# Mutating a minibinder against a PadR family regulator

The target is a PadR family transcriptional regulator from Actinomycetes, possibly a single domain of the protein.

Target sequence: MTLPASPYVVLGLIAKKPGSGYDTAAFADRSVRYFWPISRTQVYSELPRLEELGWITGTLVPQDRYPDKRVYQPTPTGLRALRDWLDVPAPRQRIQDVVLRTFFGAYMSSQRLAEQLAEYRQQAEKLRAELLAIVEHLDAKGLDHSRVLTQATARYGVLQAEATIAWTTETQALLEPPQGQAG

Starting minibinder sequence: SEAEVERFANKLRGKTPDEFLEEFEKAYRAGESGELLDFLGDNPAERKRLYEELKNNPDLRRAVVRAL

Predicted structure:
């Protein structure tokens, strides 16, 4: 049975920065929110499931003037589950799927991450070409008010694809060992 | 700040789920400034949703209390 992404996101956050559930929810807000919106409710709701699966453990840590704090750590079983999930591309890959895997890229081989970046760049290149053809088609028909607005939406898609191509290219380059400047 | 956030979390640690809901409800009704904003972030719609979910979901209350 395939789990949704949210338990893996929470597991990855705990693996990256062990802490209480409150610490994990706060970390999510500061780190993944701009590309992967996950609510505090979702973070808290996943913790009992992750414990039941044996993917995290919560240990009570004594405090001098306060009640014990529960600190979560990933387990070896949880780390294997996270690595396995990251290594498999999402079934219908979106930009946020690739950015999430990049964010957790230390748990992936560089080769697997580079392959996913290259695959997504190729999709973006294809989409860019299709949308440019639409822009050209509308130009050839002559622009009225409706077609100008339609063309503007296609232009938005071109700009998004170009940003994706640029980002995947520069990010893939970070995964290669330093080499001579080839230009 | 992290220190301010930890202070608020410490006030809630050790409470039962019912006691936690009472403290959360009191802070929520008193307004949206200070420790509650630091605990919940700065999004009023998400704060309202969380409160309503906590009120209606005993399992969520237990999960939150356990996770502090």
């Amino acid at each position: 049975m395939t789990l949704p992404a949210s338990p893996y996101v929470v597991l990855g956050l705990i693996a990256k920065k062990p802490g209480s559930g409150y610490d994990t929810a706060a970390f999510a807000d500061r780190s993944v929110r701009y590309f992967w919106p996950i609510s505090r409710t979702q973070v808290y709701s996943e913790l009992p499931r992750l414990e039941e699966l044996g993917w995290i453990t919560g240990t009570l840590v004594p405090q001098d003037r306060y009640p014990d704090k529960r600190v979560y750590q990933p387990t070896p079983t949880g780390l294997r589950a996270l690595r396995d999930w990251l290594d498999v591309p999402a079934p219908r890959q979106r930009i946020q799927d690739v950015v999430l895997r990049t964010f957790f890229g230390a748990y992936m081989s560089s080769q697997r991450l580079a392959e996913q970046l290259a695959e997504y760049r190729q999709q973006a290149e294809k989409l860019r070409a299709e949308l440019l053809a639409i822009v050209e088609h509308l130009d050839a028909k002559g622009l009225d008010h409706s077609r100008v607005l339609t063309q503007a939406t296609a232009r938005y898609g071109v700009l998004q694809a170009e940003a994706t191509i640029a980002w995947t290219t520069e990010t893939q380059a970070l995964l290669e060992p330093p080499q001579g400047q080839a230009g | 700040s992290e220190a301010e956030v930890e202070r608020f979390a410490n006030k809630l640690r050790g409470k039962t789920p019912d006691e936690f809901l009472e403290e959360f409800e009191k802070a929520y009704r008193a307004g949206e400034s200070g420790e509650l904003l630091d605990f919940l972030g700065d999004n009023p719609a998400e704060r309202k949703r969380l409160y309503e979910e906590l009120k209606n979901n005993p399992d969520l209350r237990r999960a939150v209390v356990r996770a502090l």

All structures and binding outcomes here were predicted by computer, and none was measured.

## Design 1: D38A+L50M

Applied to the starting binder, D38A+L50M was expected to enhance affinity. In helix 4, L50 had only grazed the target's T41, whereas the longer, more flexible methionine lay against R40, T41 and Y44. In helix 3, D38 had brushed the target's Y22, and the alanine replacing it formed a backbone hydrogen bond to the target's R40. Broader packing and the new bond were both plausible contributors, so neither mutation could take the credit alone. This design became the template, the best so far and the basis for further mutations.

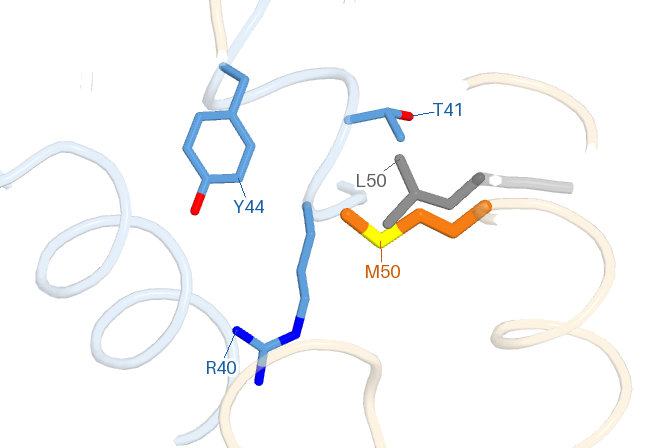
L50M beside the target's R40, T41 and Y44, with the old side chain in gray, the new one in orange and target residues in blue. The close-ups each come from a single predicted structure, whose polar contacts are dashed; the discussion ignores those that don't recur across predictions.

## Design 2: A9M

With A9M, the modelled interaction got stronger. This helix 1 position touched the target's Y22 both before and after, but methionine can cover more of an aromatic ring than alanine can, which may explain the gain. The improvement came despite the loss of a salt bridge between the binder's D42 and the target's R33. A9M joined the template.

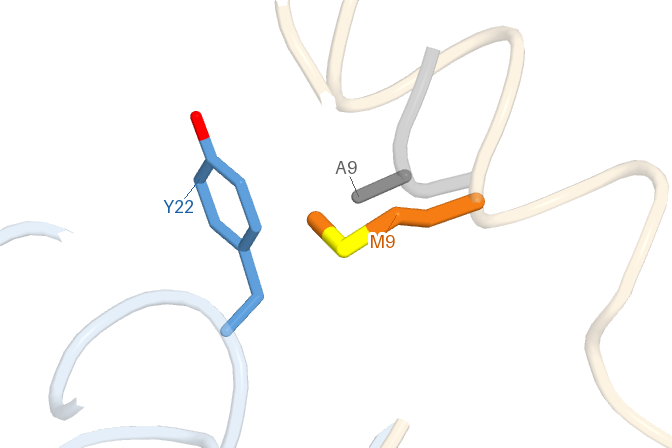
A9M and the target's Y22.

## Design 3: F39W+R66N

F39W+R66N was expected to reduce affinity sharply. The variant could not be placed reliably on the target, so only the old contacts offered clues. F39, in helix 3, had lightly touched the target's Y22, R40 and Y44, and tryptophan may have been too bulky there. R66, in helix 5, had formed a salt bridge with the target's E51. It had also rested against the target's R70, despite their like charges, with a backbone hydrogen bond between them. Short, neutral asparagine could not supply that salt bridge. Either mutation might have been responsible, and both were dropped.

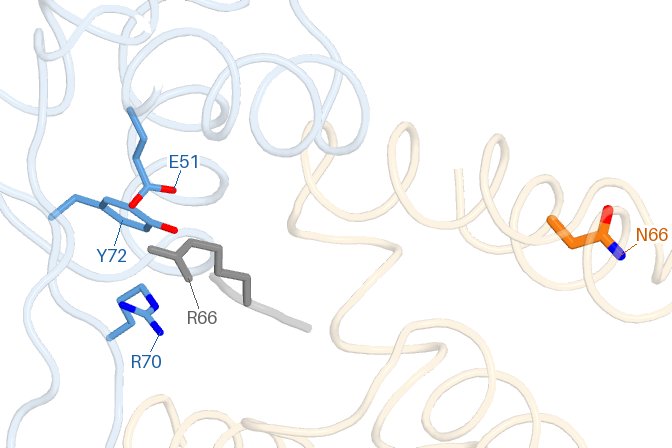
R66N, with the variant overlaid on the earlier design's pose, near the target's E51, R70 and Y72.

## Design 4: V5A+M9F

The modelled interaction weakened with V5A+M9F. Both helix 1 positions still met the target's Y22, and the binder's F39 gained packing against the target's Y44, so the contacts did not explain the decline. A rigid phenylalanine might have fitted Y22 less well than methionine, but its effect could not be separated from that of V5A. The template stayed as it was.

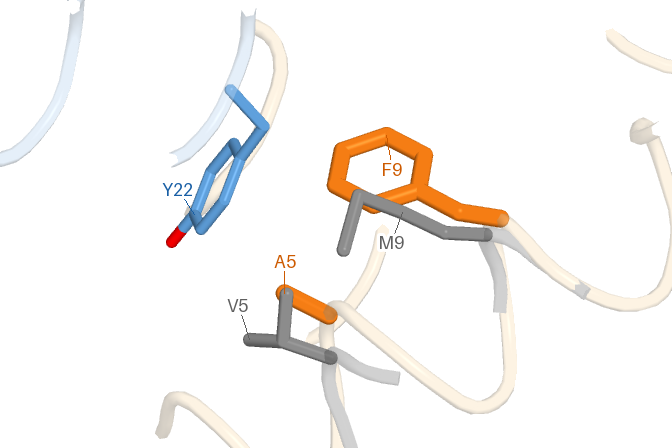
V5A+M9F around the target's Y22.

## Design 5: L40F

L40F left predicted affinity about the same. Leucine and phenylalanine alike only skimmed the target's R40 from helix 3, so the larger ring apparently found little extra surface. Elsewhere, the binder's A38 gained a backbone hydrogen bond to R40, while its D42 gained a salt bridge with the target's R33 but also approached the like-charged D29. These shifts brought no net benefit, and the template kept leucine.

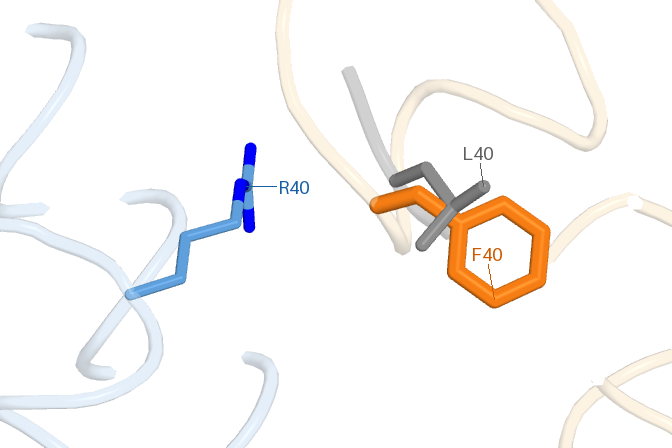
L40F next to the target's R40.

## Design 6: A67E+L68I

A67E+L68I made the modelled interaction far weaker, leaving no dependable binding pose. In the template, A67 had nestled against the target's Y44 and Y72 and formed a main-chain hydrogen bond with G21. The binder's last residue, L68, had made a similar bond with the target's R70. Such close backbone pairing probably left little room for a charged glutamate, although isoleucine, which branches near the backbone, could also have disturbed it. Neither mutation was retained.

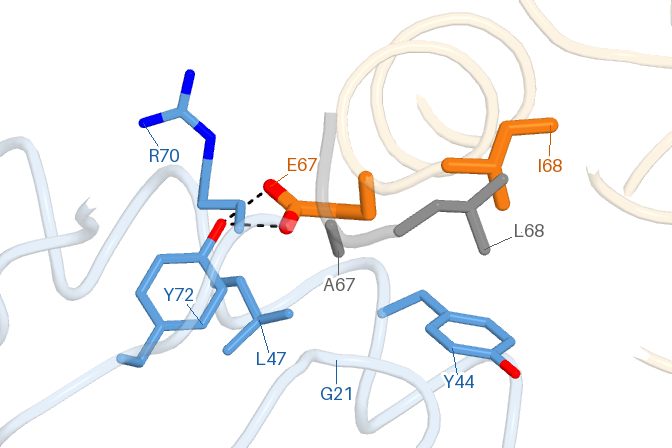
A67E+L68I among the target's G21, Y44, L47, R70 and Y72.

## Design 7: E46D

Expected affinity hardly moved with E46D. The shorter aspartate preserved the salt bridge from helix 4 to the target's R33, suggesting that either acidic side chain could reach this partner. E46 remained in the template.

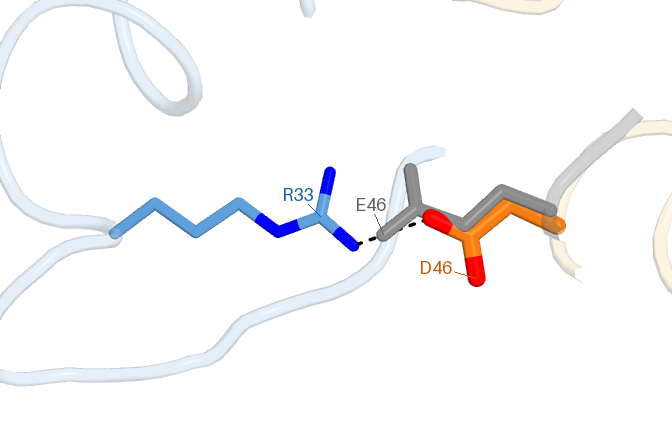
E46D and the target's R33.

## Design 8: E2D

E2D made no appreciable difference to the modelled interaction. Neither residue held a lasting contact with the target from the start of helix 1, and the swap preserved the charge, so there was little for it to alter. It was not carried forward.

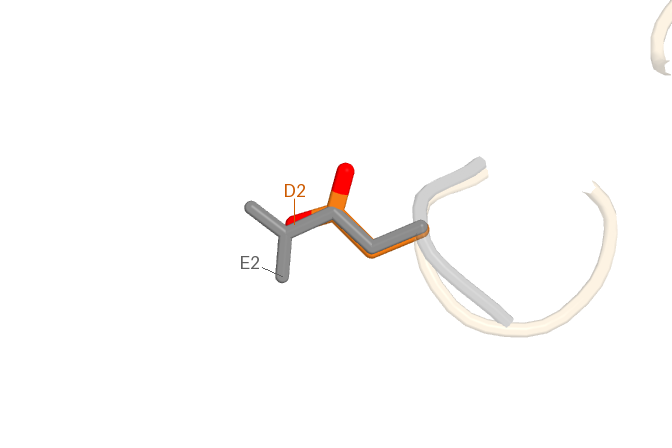
E2D, with no target residue near enough to be drawn.

## Design 9: E53Y+R66D

A large drop in affinity was predicted for E53Y+R66D. No trustworthy pose emerged. In helix 4, E53 had both leaned on the target's T41 and hydrogen-bonded to it, an arrangement that a bulky tyrosine might not reproduce. R66D replaced the positive partner of the target's E51 with a negative one, potentially turning attraction into repulsion. The damage could have come from either site, and the template was unchanged.

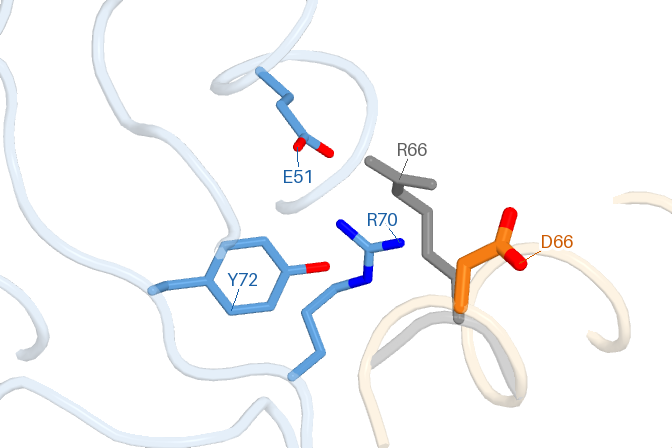
R66D near the target's E51, R70 and Y72.

## Design 10: M50H+R66Y

M50H+R66Y was expected to reduce affinity. Where methionine had spanned the target's R40, T41 and Y44, the more polar histidine touched S39 and T41. Tyrosine at binder position 66 kept the packing and backbone bond with the target's R70 and added a hydrogen bond to it, but the E51 salt bridge disappeared. Elsewhere, the binder's L60 reached the target's S45, and its D42 neared the like-charged D29. The new contacts seemingly failed to make up for those lost, and the pair was discarded.

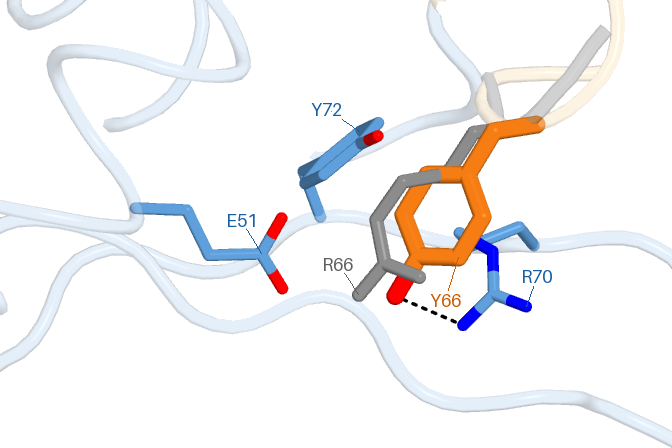
R66Y alongside the target's E51, R70 and Y72.

## Design 11: V5A+R49E

With V5A+R49E, the modelled interaction became much stronger. Binder position 5 still touched the target's Y22, and position 49, in helix 4, had no persistent target contact as either arginine or glutamate. The only new contact was a backbone hydrogen bond between the binder's L40 and the target's R40.

These contacts did not readily account for so large a gain. The charge reversal might have suited the target's nearby arginines at long range, or the mutations might have subtly reseated the binder. V5A had also appeared in the weaker design 4, a reminder that a mutation cannot be judged from one pairing. Both mutations entered the template.

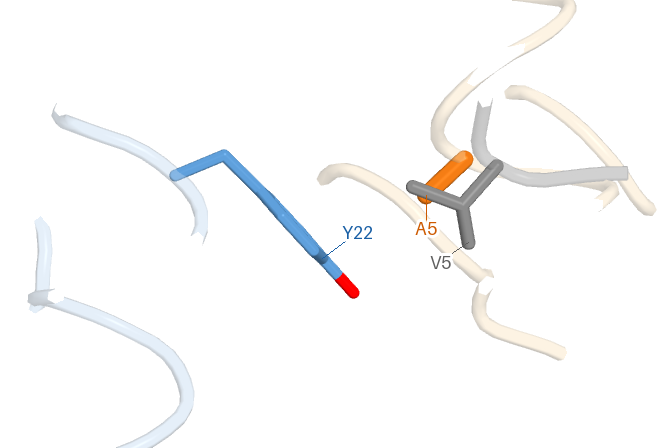
V5A and the target's Y22.

## Design 12: E2M+M50L

Predicted affinity was essentially unchanged by E2M+M50L. The new methionine at binder position 2 reached the target's Y22, while position 50 traded the target's T41 and Y44 for R40. The binder's L60 picked up Y44, and its E53 lost the hydrogen bond to T41. Gains and losses may have cancelled, or each may have mattered little. The template was kept.

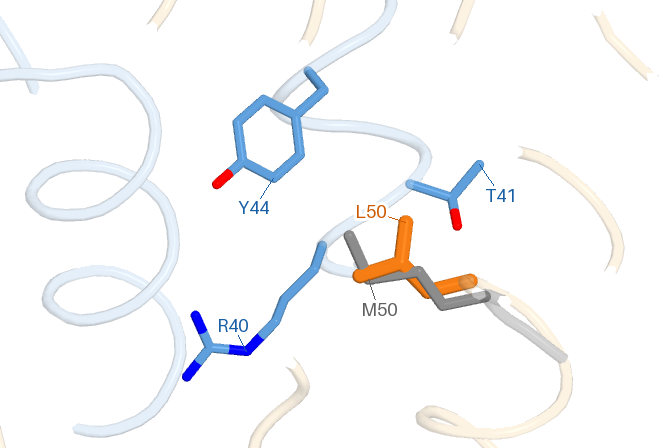
M50L beside the target's R40, T41 and Y44.

## Design 13: E53K+R66E

E53K+R66E weakened the modelled interaction. Lysine still lay against the target's T41 but lacked the hydrogen bond made by E53. Glutamate at binder position 66 retained only the backbone bond with the target's R70, losing both the packing and the E51 salt bridge. Removing the like-charge pairing with R70 apparently could not offset the combined losses, so neither mutation was adopted.

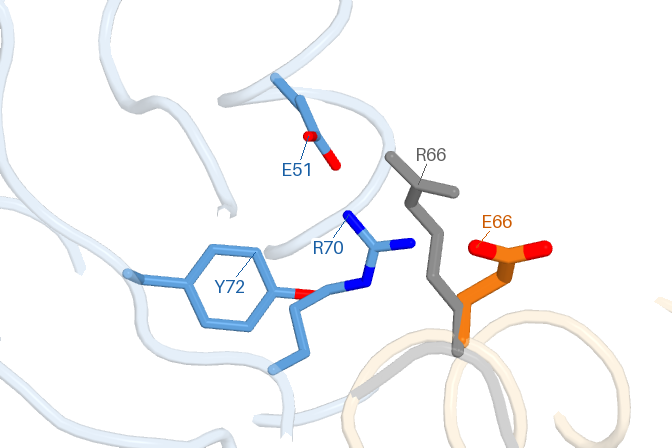
R66E near the target's E51, R70 and Y72.

## Design 14: A67L

On its own, A67L was expected to reduce affinity greatly. The binder no longer had a credible pose on the target. Alanine had fitted against the target's Y44 and Y72 while pairing its backbone with G21. Because leucine is also nonpolar, size was the likeliest problem, a reading that fitted the glutamate in design 6 as well. The template kept A67.

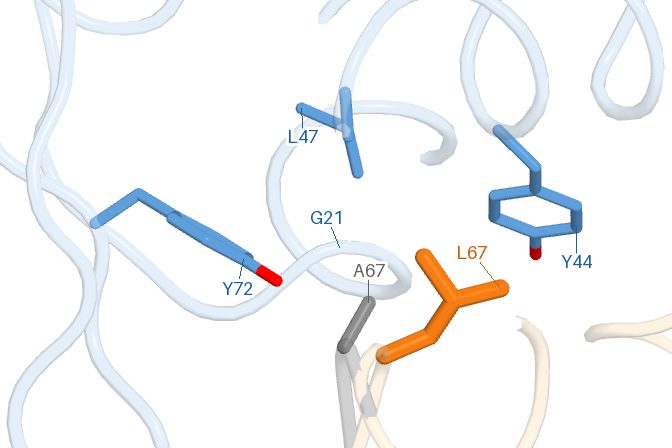
A67L among the target's G21, Y44, L47 and Y72.

## Design 15: E53Y+R66W

The modelled interaction was far weaker with E53Y+R66W. Tyrosine touched the target's T41 without hydrogen-bonding to it. Tryptophan preserved the packing and backbone bond with the target's R70, but offered E51 a neutral hydrogen bond in place of a salt bridge. Aromatic bulk seemed a poor substitute for the original polar contacts, although the two effects could not be separated. Both mutations were set aside.

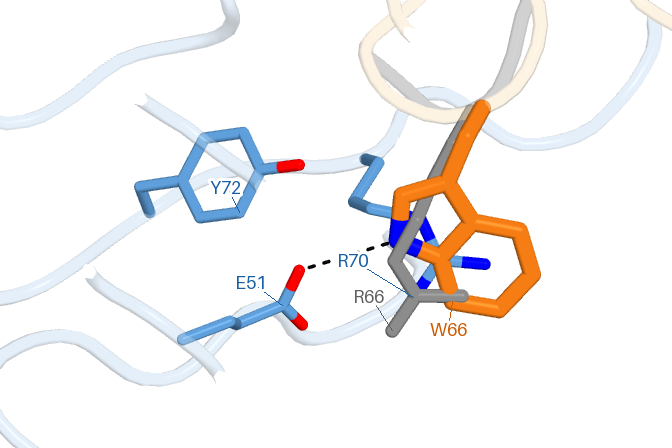
R66W alongside the target's E51, R70 and Y72.

## The final design

Design 11 was the best overall, carrying V5A+A9M+D38A+R49E+L50M. Its interface was modelled with confidence, and its predicted binding was far stronger than that of the starting binder.

Final sequence: SEAEAERFMNKLRGKTPDEFLEEFEKAYRAGESGELLAFLGDNPAERKEMYEELKNNPDLRRAVVRAL

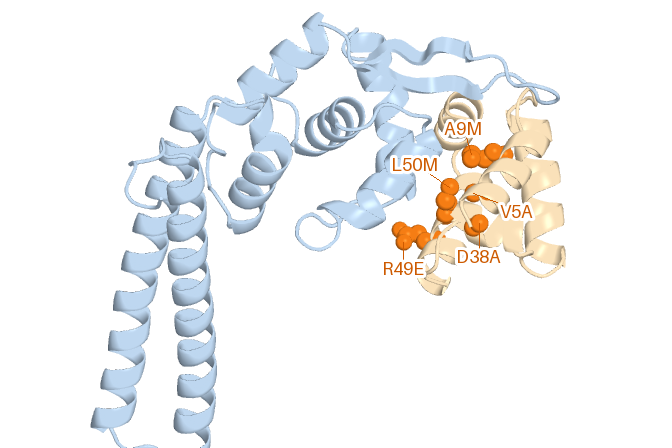
The final complex, with the target in pale blue, the binder in pale orange and side chains that differ from the start as orange spheres.

## What the predictions favored

The predictions favored a binder that covered the target's Y22 with nonpolar side chains: A5, F39 and especially M9, the only mutation to improve the design on its own. The target's T41 and Y44 were covered by the binder's M50, L60 and V64, with leucine tolerated at position 50 alongside E2M. Against the target's G21, Y44 and Y72, position 67 appeared to need a side chain as small as alanine.

The favored polar arrangement placed the binder's R66 opposite the target's E51, its E53 against T41, and either acidic residue at position 46 opposite R33. Every design replacing R66 was predicted to bind more weakly, though each carried a second mutation, and E53 was only ever changed together with R66. Glutamate at binder position 49 belonged to the most favorable pair of mutations, without a direct contact to explain it.

Extra aromatic bulk brought no predicted gain in any design that introduced it. Above all, the predictions argued against crowding binder position 67 or giving up the salt bridge to the target's E51.